# Minibinder mutations against Psychromonas terminase

Target, terminase from Psychromonas (possibly a single domain): MSSALKEQQETILQYLDTTHYIDANSPKAEEKQEAKYKIGKACNKAREILCSDEAFLDWVWSNVIAECPTNIEEVTPNTLISWRMLPKFGTLEQCEVVGFTHISKLLLPKNEQLKAQILDIIETNDVDTAKKLIKALLKPTVDYTPIVADKEQLAETVATVNRLSKDALVALVKAMHQEMTK

Starting minibinder: SIFFDKILSKEQLEELKEKFENRKKEKEKEFNELIEKKKDSKDMVAYLENAKEQVLAFLDDKIEDIEVMILRLS

Predicted structure:
């Protein structure tokens, strides 16, 4: 393994203790967020050195996951690749104002204008105002309150709707299972 | 809990996305046919349109999750 990859491995392992509970003394949330951002940055550097997604994922399994303490069971390659998105969005401070859970979706090509609007809000407002405006902008507004008028007719219709909804869920599970077994 | 620890390839994710898009089209058609059959009841139509919206929104949410997975591999 190259010295550049070993440097990234050491950085990731150092910050994983901060992001994941290893002992009784958990760090502050802000310190956990900084650690996630730095892990994402180190993963992006490692990916640039490795020539493919397969080589990167094999490296992550062998040199990060395998080296983690046994009590970090919820840290997977999926966790690490989600953190890669943070430095691609912007600075740590910008990611903190937006909230880490929204970052990957904002990087989708269909959200390019929304991302630009959000970054402008961050630049032109104080932190507290920006957080409030962004939270409102990202909040869904769909109202699913049903209209109920006739219990007997509604019961038949509800049974039909439940069947259609169950079929959609079953199709999802089957499709995922088929892709996982290829 | 370990059932989904395998990372799907970008090609596998695109195929999964297409399956969900096709399923969305199938469910939209099924709801539209049921709404047509119940069109004489305004209360039934209102309920079915709301249920249709919820099922399609669920499928759209999963399609978006797949799009995020593809992006994270890029």
């Amino acid at each position: 393994m190259s010295s550049a990859l070993k440097e990234q491995q050491e950085t990731i392992l150092q910050y994983l203790d901060t992001t994941h509970y290893i002992d009784a003394n958990s760090p502050k949330a802000e310190e956990k967020q900084e650690a996630k951002y730095k892990i994402g940055k180190a993963c992006n550097k490692a990916r640039e050195i490795l020539c493919s997604d397969e080589a990167f994922l094999d490296w992550v399994w062998s040199n990060v996951i395998a080296e983690c303490p046994t009590n970090i069971e919820e840290v997977t390659p999926n966790t690490l690749i989600s953190w890669r998105m943070l430095p691609k969005f912007g600075t740590l401070e910008q990611c903190e104002v937006v909230g880490f859970t929204h970052i990957s979706k904002l990087l989708l090509p269909k959200n390019e204008q929304l991302k630009a609007q959000i970054l402008d809000i961050i630049e032109t407002n104080d932190v507290d105002t920006a957080k409030k405006l962004i939270k409102a902008l990202l909040k869904p507004t769909v109202d699913y309150t049903p209209i109920v008028a006739d219990k007997e007719q509604l019961a038949e219709t509800v049974a039909t709707v439940n069947r259609l909804s169950k079929d959609a869920l079953v199709a999802l599970v089957k499709a995922m299972h088929q892709e996982m077994t290829k | 809990s370990i059932f989904f620890d395998k990372i799907l390839s970008k090609e596998q994710l695109e195929e999964l996305k297409e399956k969900f898009e096709n399923r969305k089209k199938e469910k939209e058609k099924e709801f539209n046919e049921l709404i047509e059959k119940k069109k004489d009841s305004k209360d039934m139509v209102a309920y079915l349109e709301n249920a249709k919206e919820q099922v399609l929104a669920f499928l759209d949410d999963k399609i978006e999750d797949i799009e995020v997975m593809i992006l994270r591999l890029s």

All structures and binding effects here were computed, not measured.

1. The first candidate combined F4Y, I7L and E53R. Binder Ile7, in the N-terminal loop, rested against target Leu57, Pro77 and Asn78, while the other two positions had no stable partner. The candidate was predicted to perform like the starting design, which remained the incumbent. The pose shifted and leucine lost Asn78, but neither tyrosine nor arginine engaged the target, so the interface apparently changed little.

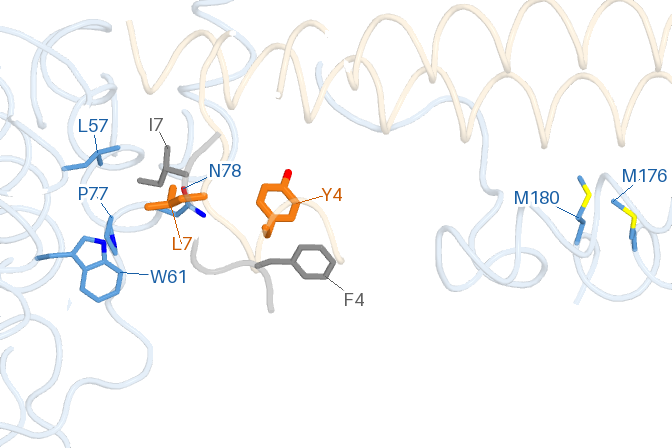
I7L and F4Y near target Leu57, Pro77, Asn78 and Met180, with old side chains gray, new ones orange and target residues blue. In every panel, a dashed line is a polar contact in that particular model; the discussion ignores those that don't recur across predictions.

2. E53K, F58S and L71K all fell in helix 2. Binder Phe58 contacted target Leu169 and Leu172, and binder Leu71 met target Met85, Leu107 and Leu108. This sequence was predicted to bind far more loosely. No reliable pose emerged, but putting polar or charged groups against two hydrophobic patches was a plausible cause.

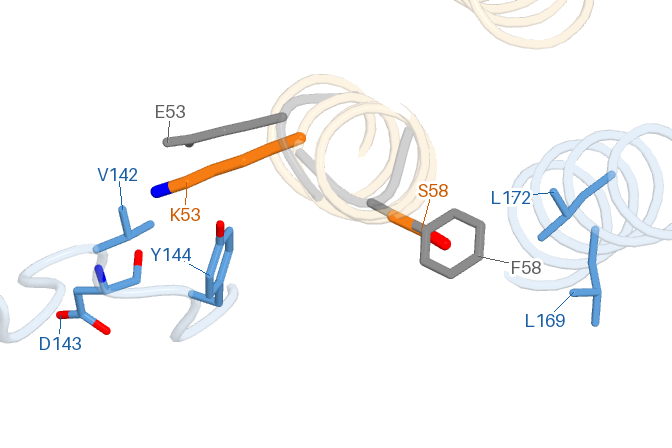
F58S and E53K, overlaid on the earlier pose, near target Val142, Tyr144, Leu169 and Leu172.

3. Next came F3H, D5K and R72Y. Binder Phe3 and Asp5 only grazed the target. Binder Arg72, late in helix 2, lay against target Ile81, Ser82 and Met85 and hydrogen-bonded to Ser104 and the Arg84 backbone. Bottom line: poorer predicted binding. Tyrosine kept the Ser104 bond but not the backbone bond, and loop packing was lost as the pose shifted. Either could have mattered.

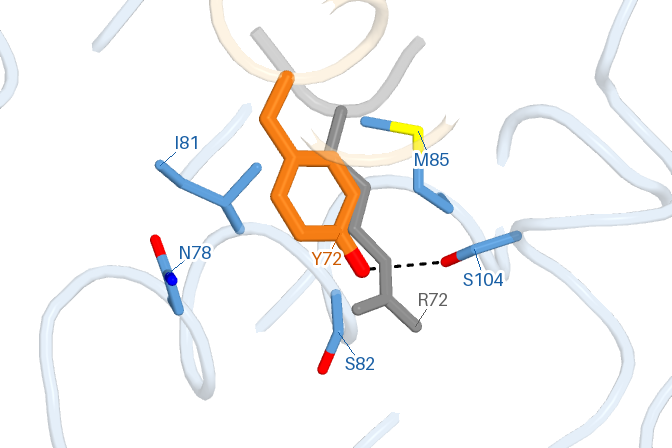
R72Y beside target Ile81, Ser82, Met85 and Ser104.

4. E15N, F58S and R72Q changed a non-contacting helix 1 residue along with binder Phe58 and Arg72. The variant probably bound less strongly, according to the predictions. Glutamine preserved arginine's contacts in a shifted pose, whereas serine lost target Leu169 and Leu172, making the missing ring the likelier cause.

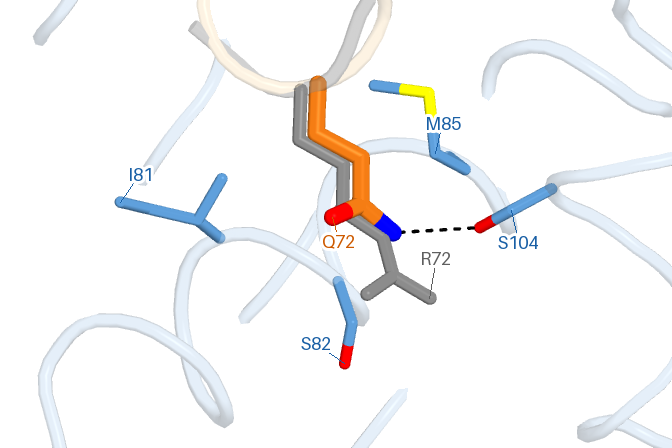
R72Q near target Ile81, Met85 and Ser104, with the old binder overlaid on the new pose.

5. R23E and K38N replaced two helix 1 residues without lasting target contacts. Their computed effect was to improve binding, and both entered the new incumbent. Binder Glu23 settled against target Ala171, while binder Asn38 brushed target Thr157. Binder Gln54 also gained a hydrogen bond to the target Asp143 backbone, suggesting that the helices seated better overall.

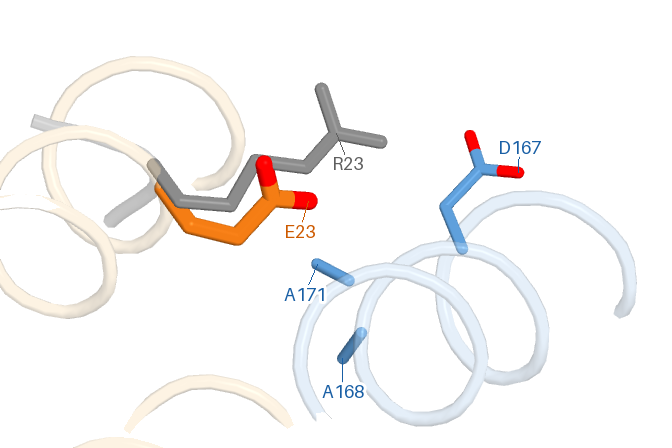
R23E beside target Asp167, Ala168 and Ala171.

6. This candidate carried I2L, F3H and Q54N. Both loop residues skimmed target Met176, while binder Gln54, in helix 2, bonded to the backbone of target Asp143 and Thr145 and touched Tyr144 and Ile147. It was predicted to underperform the incumbent. Leucine packed against Met176, but asparagine, perhaps too short, lost hold of the target loop. Its share of the decline was not isolated.

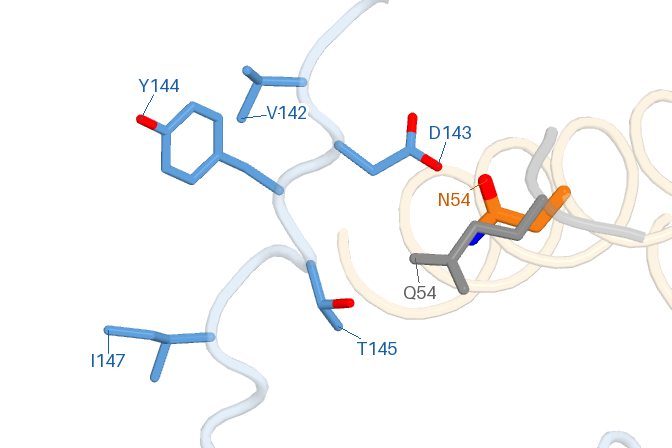
Q54N beside target Asp143, Tyr144, Thr145 and Ile147.

7. Q12R was paired with R72F. Binder Gln12, in helix 1, bonded to the target Glu179 backbone, and binder Arg72 to target Arg84 and Ser104. The modelled sequence bound more loosely. Phenylalanine kept some packing but lost those hydrogen bonds, and the new arginine sat near target Lys182, where like charges may have repelled.

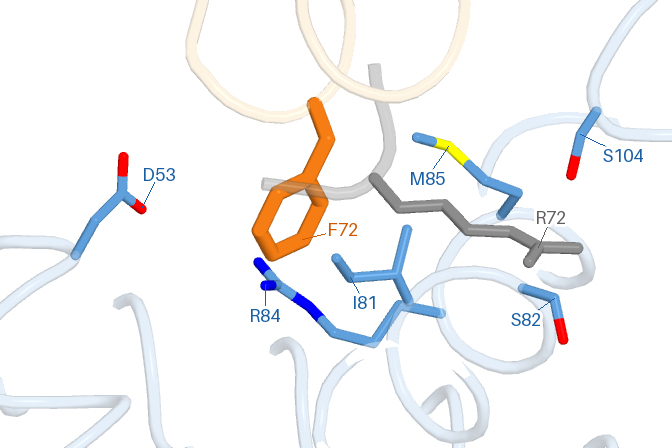
R72F among target Ile81, Arg84, Met85 and Ser104.

8. K6R, M44I and V55L followed. Binder Lys6 grazed target Met180. In helix 2, binder Met44 touched target Leu154 and Thr157, and binder Val55 touched target Ser165. The bottom line was improved predicted binding, so all three were carried forward. Arginine packed against Met180 and bonded to its backbone, isoleucine retained only Leu154, and leucine added target Ala168. Longer reach at positions 6 and 55 plausibly helped.

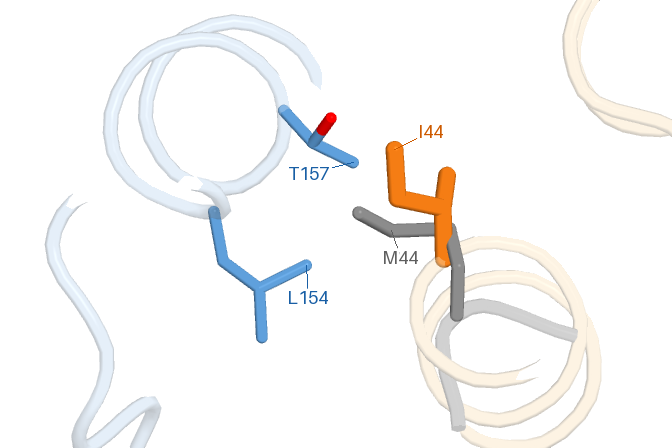
M44I beside target Leu154 and Thr157.

9. R6K, K27F and V68I came together. Binder Arg6 held target Met180, binder Lys27 lay along target Leu164, Asp167 and Ala168, and binder Val68 met target Ser104, Lys105 and Leu108. The variant was expected to bind less strongly. Phenylalanine and isoleucine kept the same partners, but lysine lost the Met180 backbone bond, the most visible explanation.

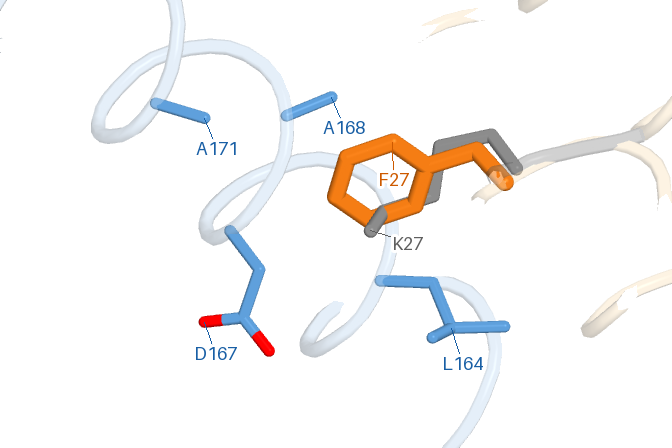
K27F beside target Leu164, Asp167 and Ala168.

10. L8R, L34V and Q54M altered binder residues that touched, respectively, target Glu179 and Met180, Thr160, and the loop around Tyr144. Their predicted effect was to reduce binding. Arginine disengaged, valine merely brushed target Leu164, and methionine packed against target Tyr144 and Ile147 without glutamine's hydrogen bonds. Any of these losses could have contributed.

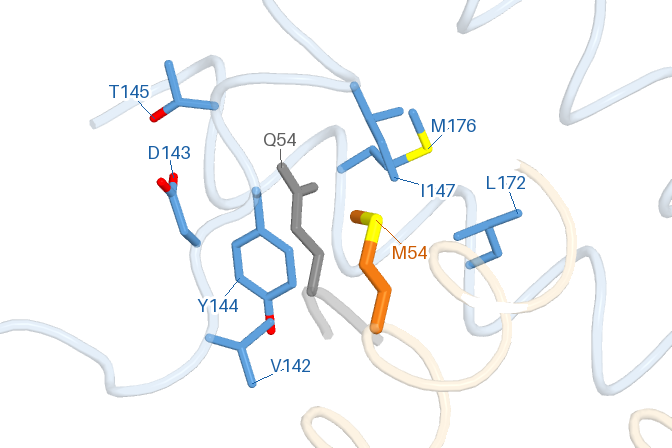
Q54M near target Asp143, Tyr144, Thr145 and Ile147.

11. A51E and D65P changed helix 2, where binder Ala51 faced target Val161 and binder Asp65 formed a salt bridge with target Lys105. The candidate was predicted to fall far below the incumbent. It adopted a different pose, with glutamate unengaged and proline against target Tyr144. A larger, charged residue probably fitted poorly against valine, and proline may have distorted the helix.

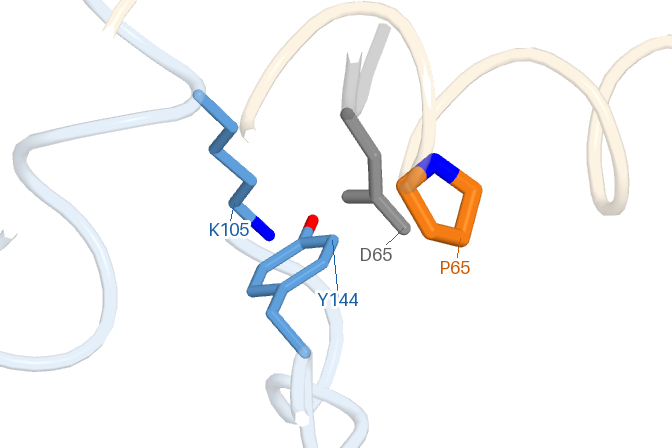
D65P with target Lys105 and Tyr144.

12. R6K, E23R and I44M restored starting residues. Binder Arg6 held target Met180, binder Glu23 lay against target Ala168, Ala171 and Leu172, and binder Ile44 touched target Leu154. This sequence was computed to bind far more loosely. Lysine disengaged, arginine made only glancing contact, and methionine moved to target Gln153 and Thr157. This supported the incumbent's residues as a group, without ranking them.

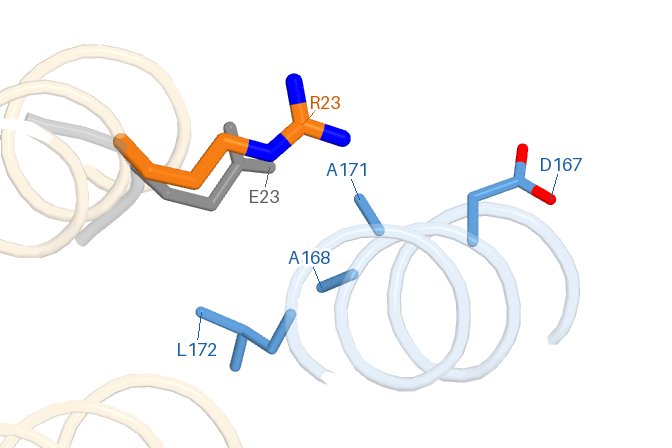
E23R near target Asp167, Ala168, Ala171 and Leu172.

13. Q54N returned alongside L73V. Binder Gln54 held the target loop around Tyr144, and binder Leu73 touched target Leu57 and Ile81. Bottom line: predicted binding was about unchanged, and the incumbent stayed. Asparagine lost the backbone bonds and valine lost Ile81, but the binder's N-terminal loop gained contacts with target Trp61, Asn78 and Ile81. Either these compensated, or glutamine's bonds mattered less than they appeared to.

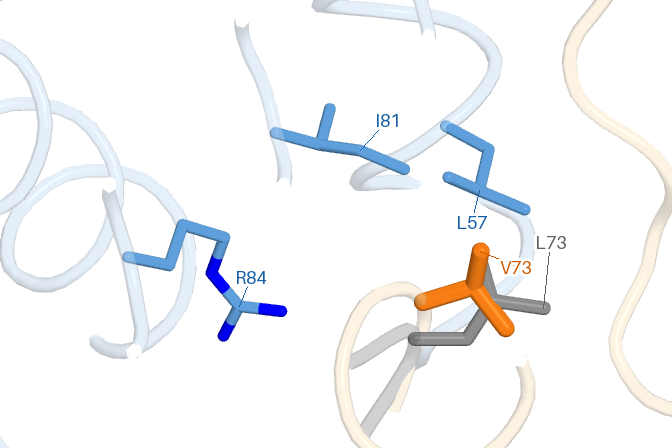
L73V near target Leu57, Ile81 and Arg84.

14. E15N, D43Q and K62H were tried next. Binder Glu15 paired with target Lys182 but also sat near the like-charged Glu179. In helix 2, binder Asp43 grazed target Gln153, and binder Lys62 touched target Leu172. The variant was predicted to bind more strongly and became the incumbent. Asparagine packed against Glu179, glutamine reached target Ala149, and histidine had no stable partner. Relief of charge repulsion may have outweighed the lost contacts.

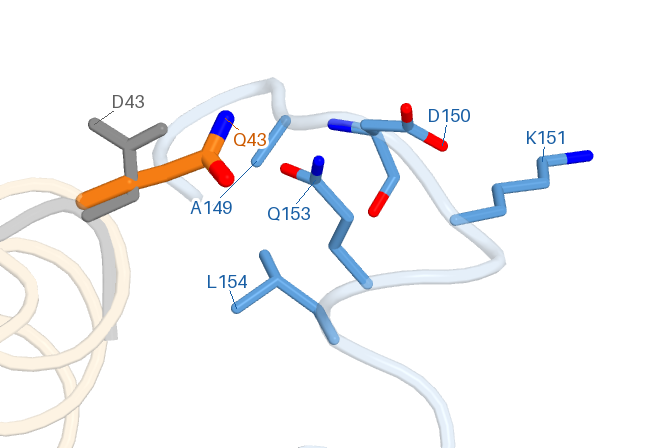
D43Q near target Ala149, Asp150 and Gln153.

15. Q12R, K19M and E23D all lay in helix 1. Binder Gln12 bonded to the target Glu179 backbone, and binder Lys19 formed a salt bridge with that residue and a hydrogen bond with target Gln178. Binder Glu23 covered target Ala168, Ala171 and Leu172. The computed effect was a large reduction in binding. Although arginine bonded to the target Lys182 backbone, methionine lost lysine's polar contacts and the shorter aspartate scarcely reached its patch, both plausible costs.

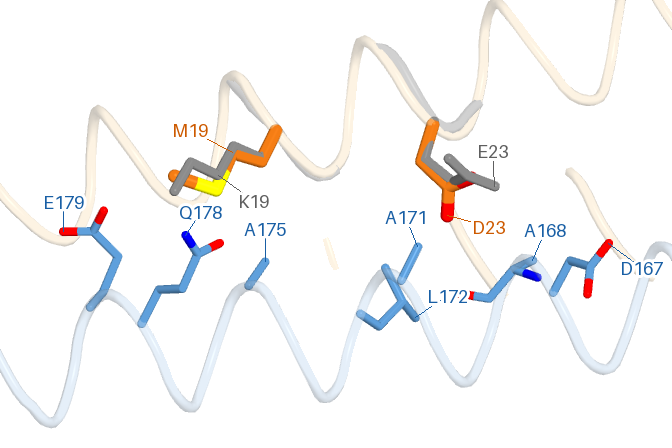
K19M and E23D near target Ala168, Ala171, Leu172, Gln178 and Glu179.

16. L55V and E67D shortened two helix 2 side chains. Binder Leu55 touched target Ser165 and Ala168, while binder Glu67 touched target Leu108 and paired with Lys110. The candidate underperformed the incumbent in the predictions. Valine lost Ala168 and aspartate lost the salt bridge, suggesting that length mattered even when chemistry was conserved.

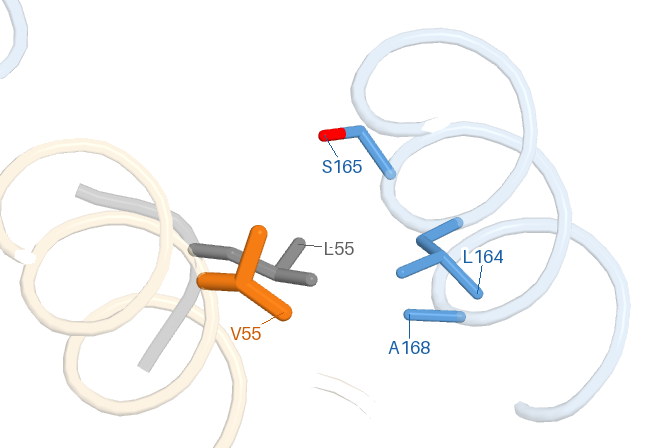
L55V beside target Leu164, Ser165 and Ala168.

17. F3H, Q54N and R72F were combined. Binder Phe3 rested on target Met176, binder Gln54 bonded to the backbone of target Asp143 and Tyr144, and binder Arg72 to target Arg84 and Ser104. The sequence was predicted to bind far more loosely. Histidine left Met176, asparagine kept only Tyr144, and phenylalanine lost arginine's hydrogen bonds. Since candidate 13 had tolerated Q54N, the other two mutations seemed likelier causes.

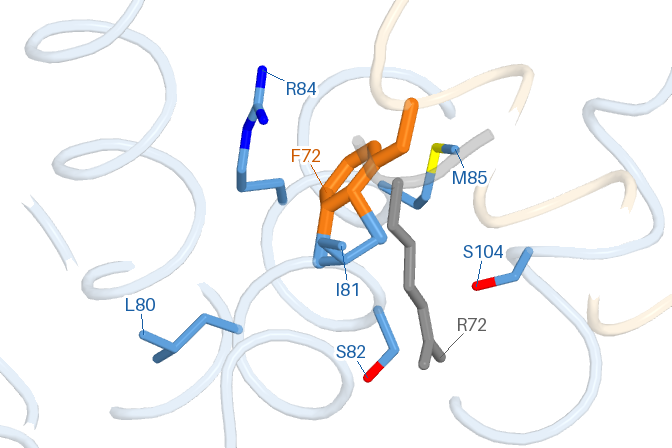
R72F near target Ile81, Ser82, Arg84, Met85 and Ser104.

The overall best was candidate 14, which carried K6R, E15N, R23E, K38N, D43Q, M44I, V55L and K62H. It was predicted to bind far better than the starting design, with a confidently modelled interface.

Final sequence: SIFFDRILSKEQLENLKEKFENEKKEKEKEFNELIEKNKDSKQIVAYLENAKEQLLAFLDDHIEDIEVMILRLS

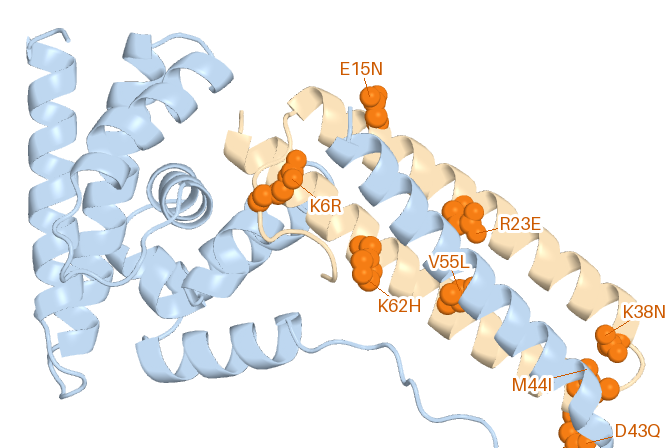
The final complex, with the target pale blue, the binder pale orange and side chains that differ from the start as orange spheres.

The predictions favored hydrophobic coverage of the target from Leu154 to Met180, supplied by binder Phe3, Leu8, Leu16, Phe20, Phe31, Leu34, Ile44, Tyr47, Leu55 and Phe58, with a small residue at 51. Binder Val68 and Leu71 covered a second patch around target Leu108.

Around that packing, they favored polar side chains with enough reach: binder Arg6 at target Met180, binder Lys19 at target Glu179, binder Glu23 over target Ala171, and binder Glu64 and Glu67 toward target Lys110. Neutral asparagine suited position 15, and position 72 appeared to want hydrogen bonds to both target Ser104 and the Arg84 backbone. Binder Gln54 engaged the target loop, though it was not indispensable.

The predictions disfavored designs with aromatics at 72, histidine at 3, serine at 58, charges at hydrophobic positions 8, 51 or 71, proline in helix 2, or shorter side chains at 23, 55 and 67. Because every candidate combined mutations, these preferences for individual positions remained inferences.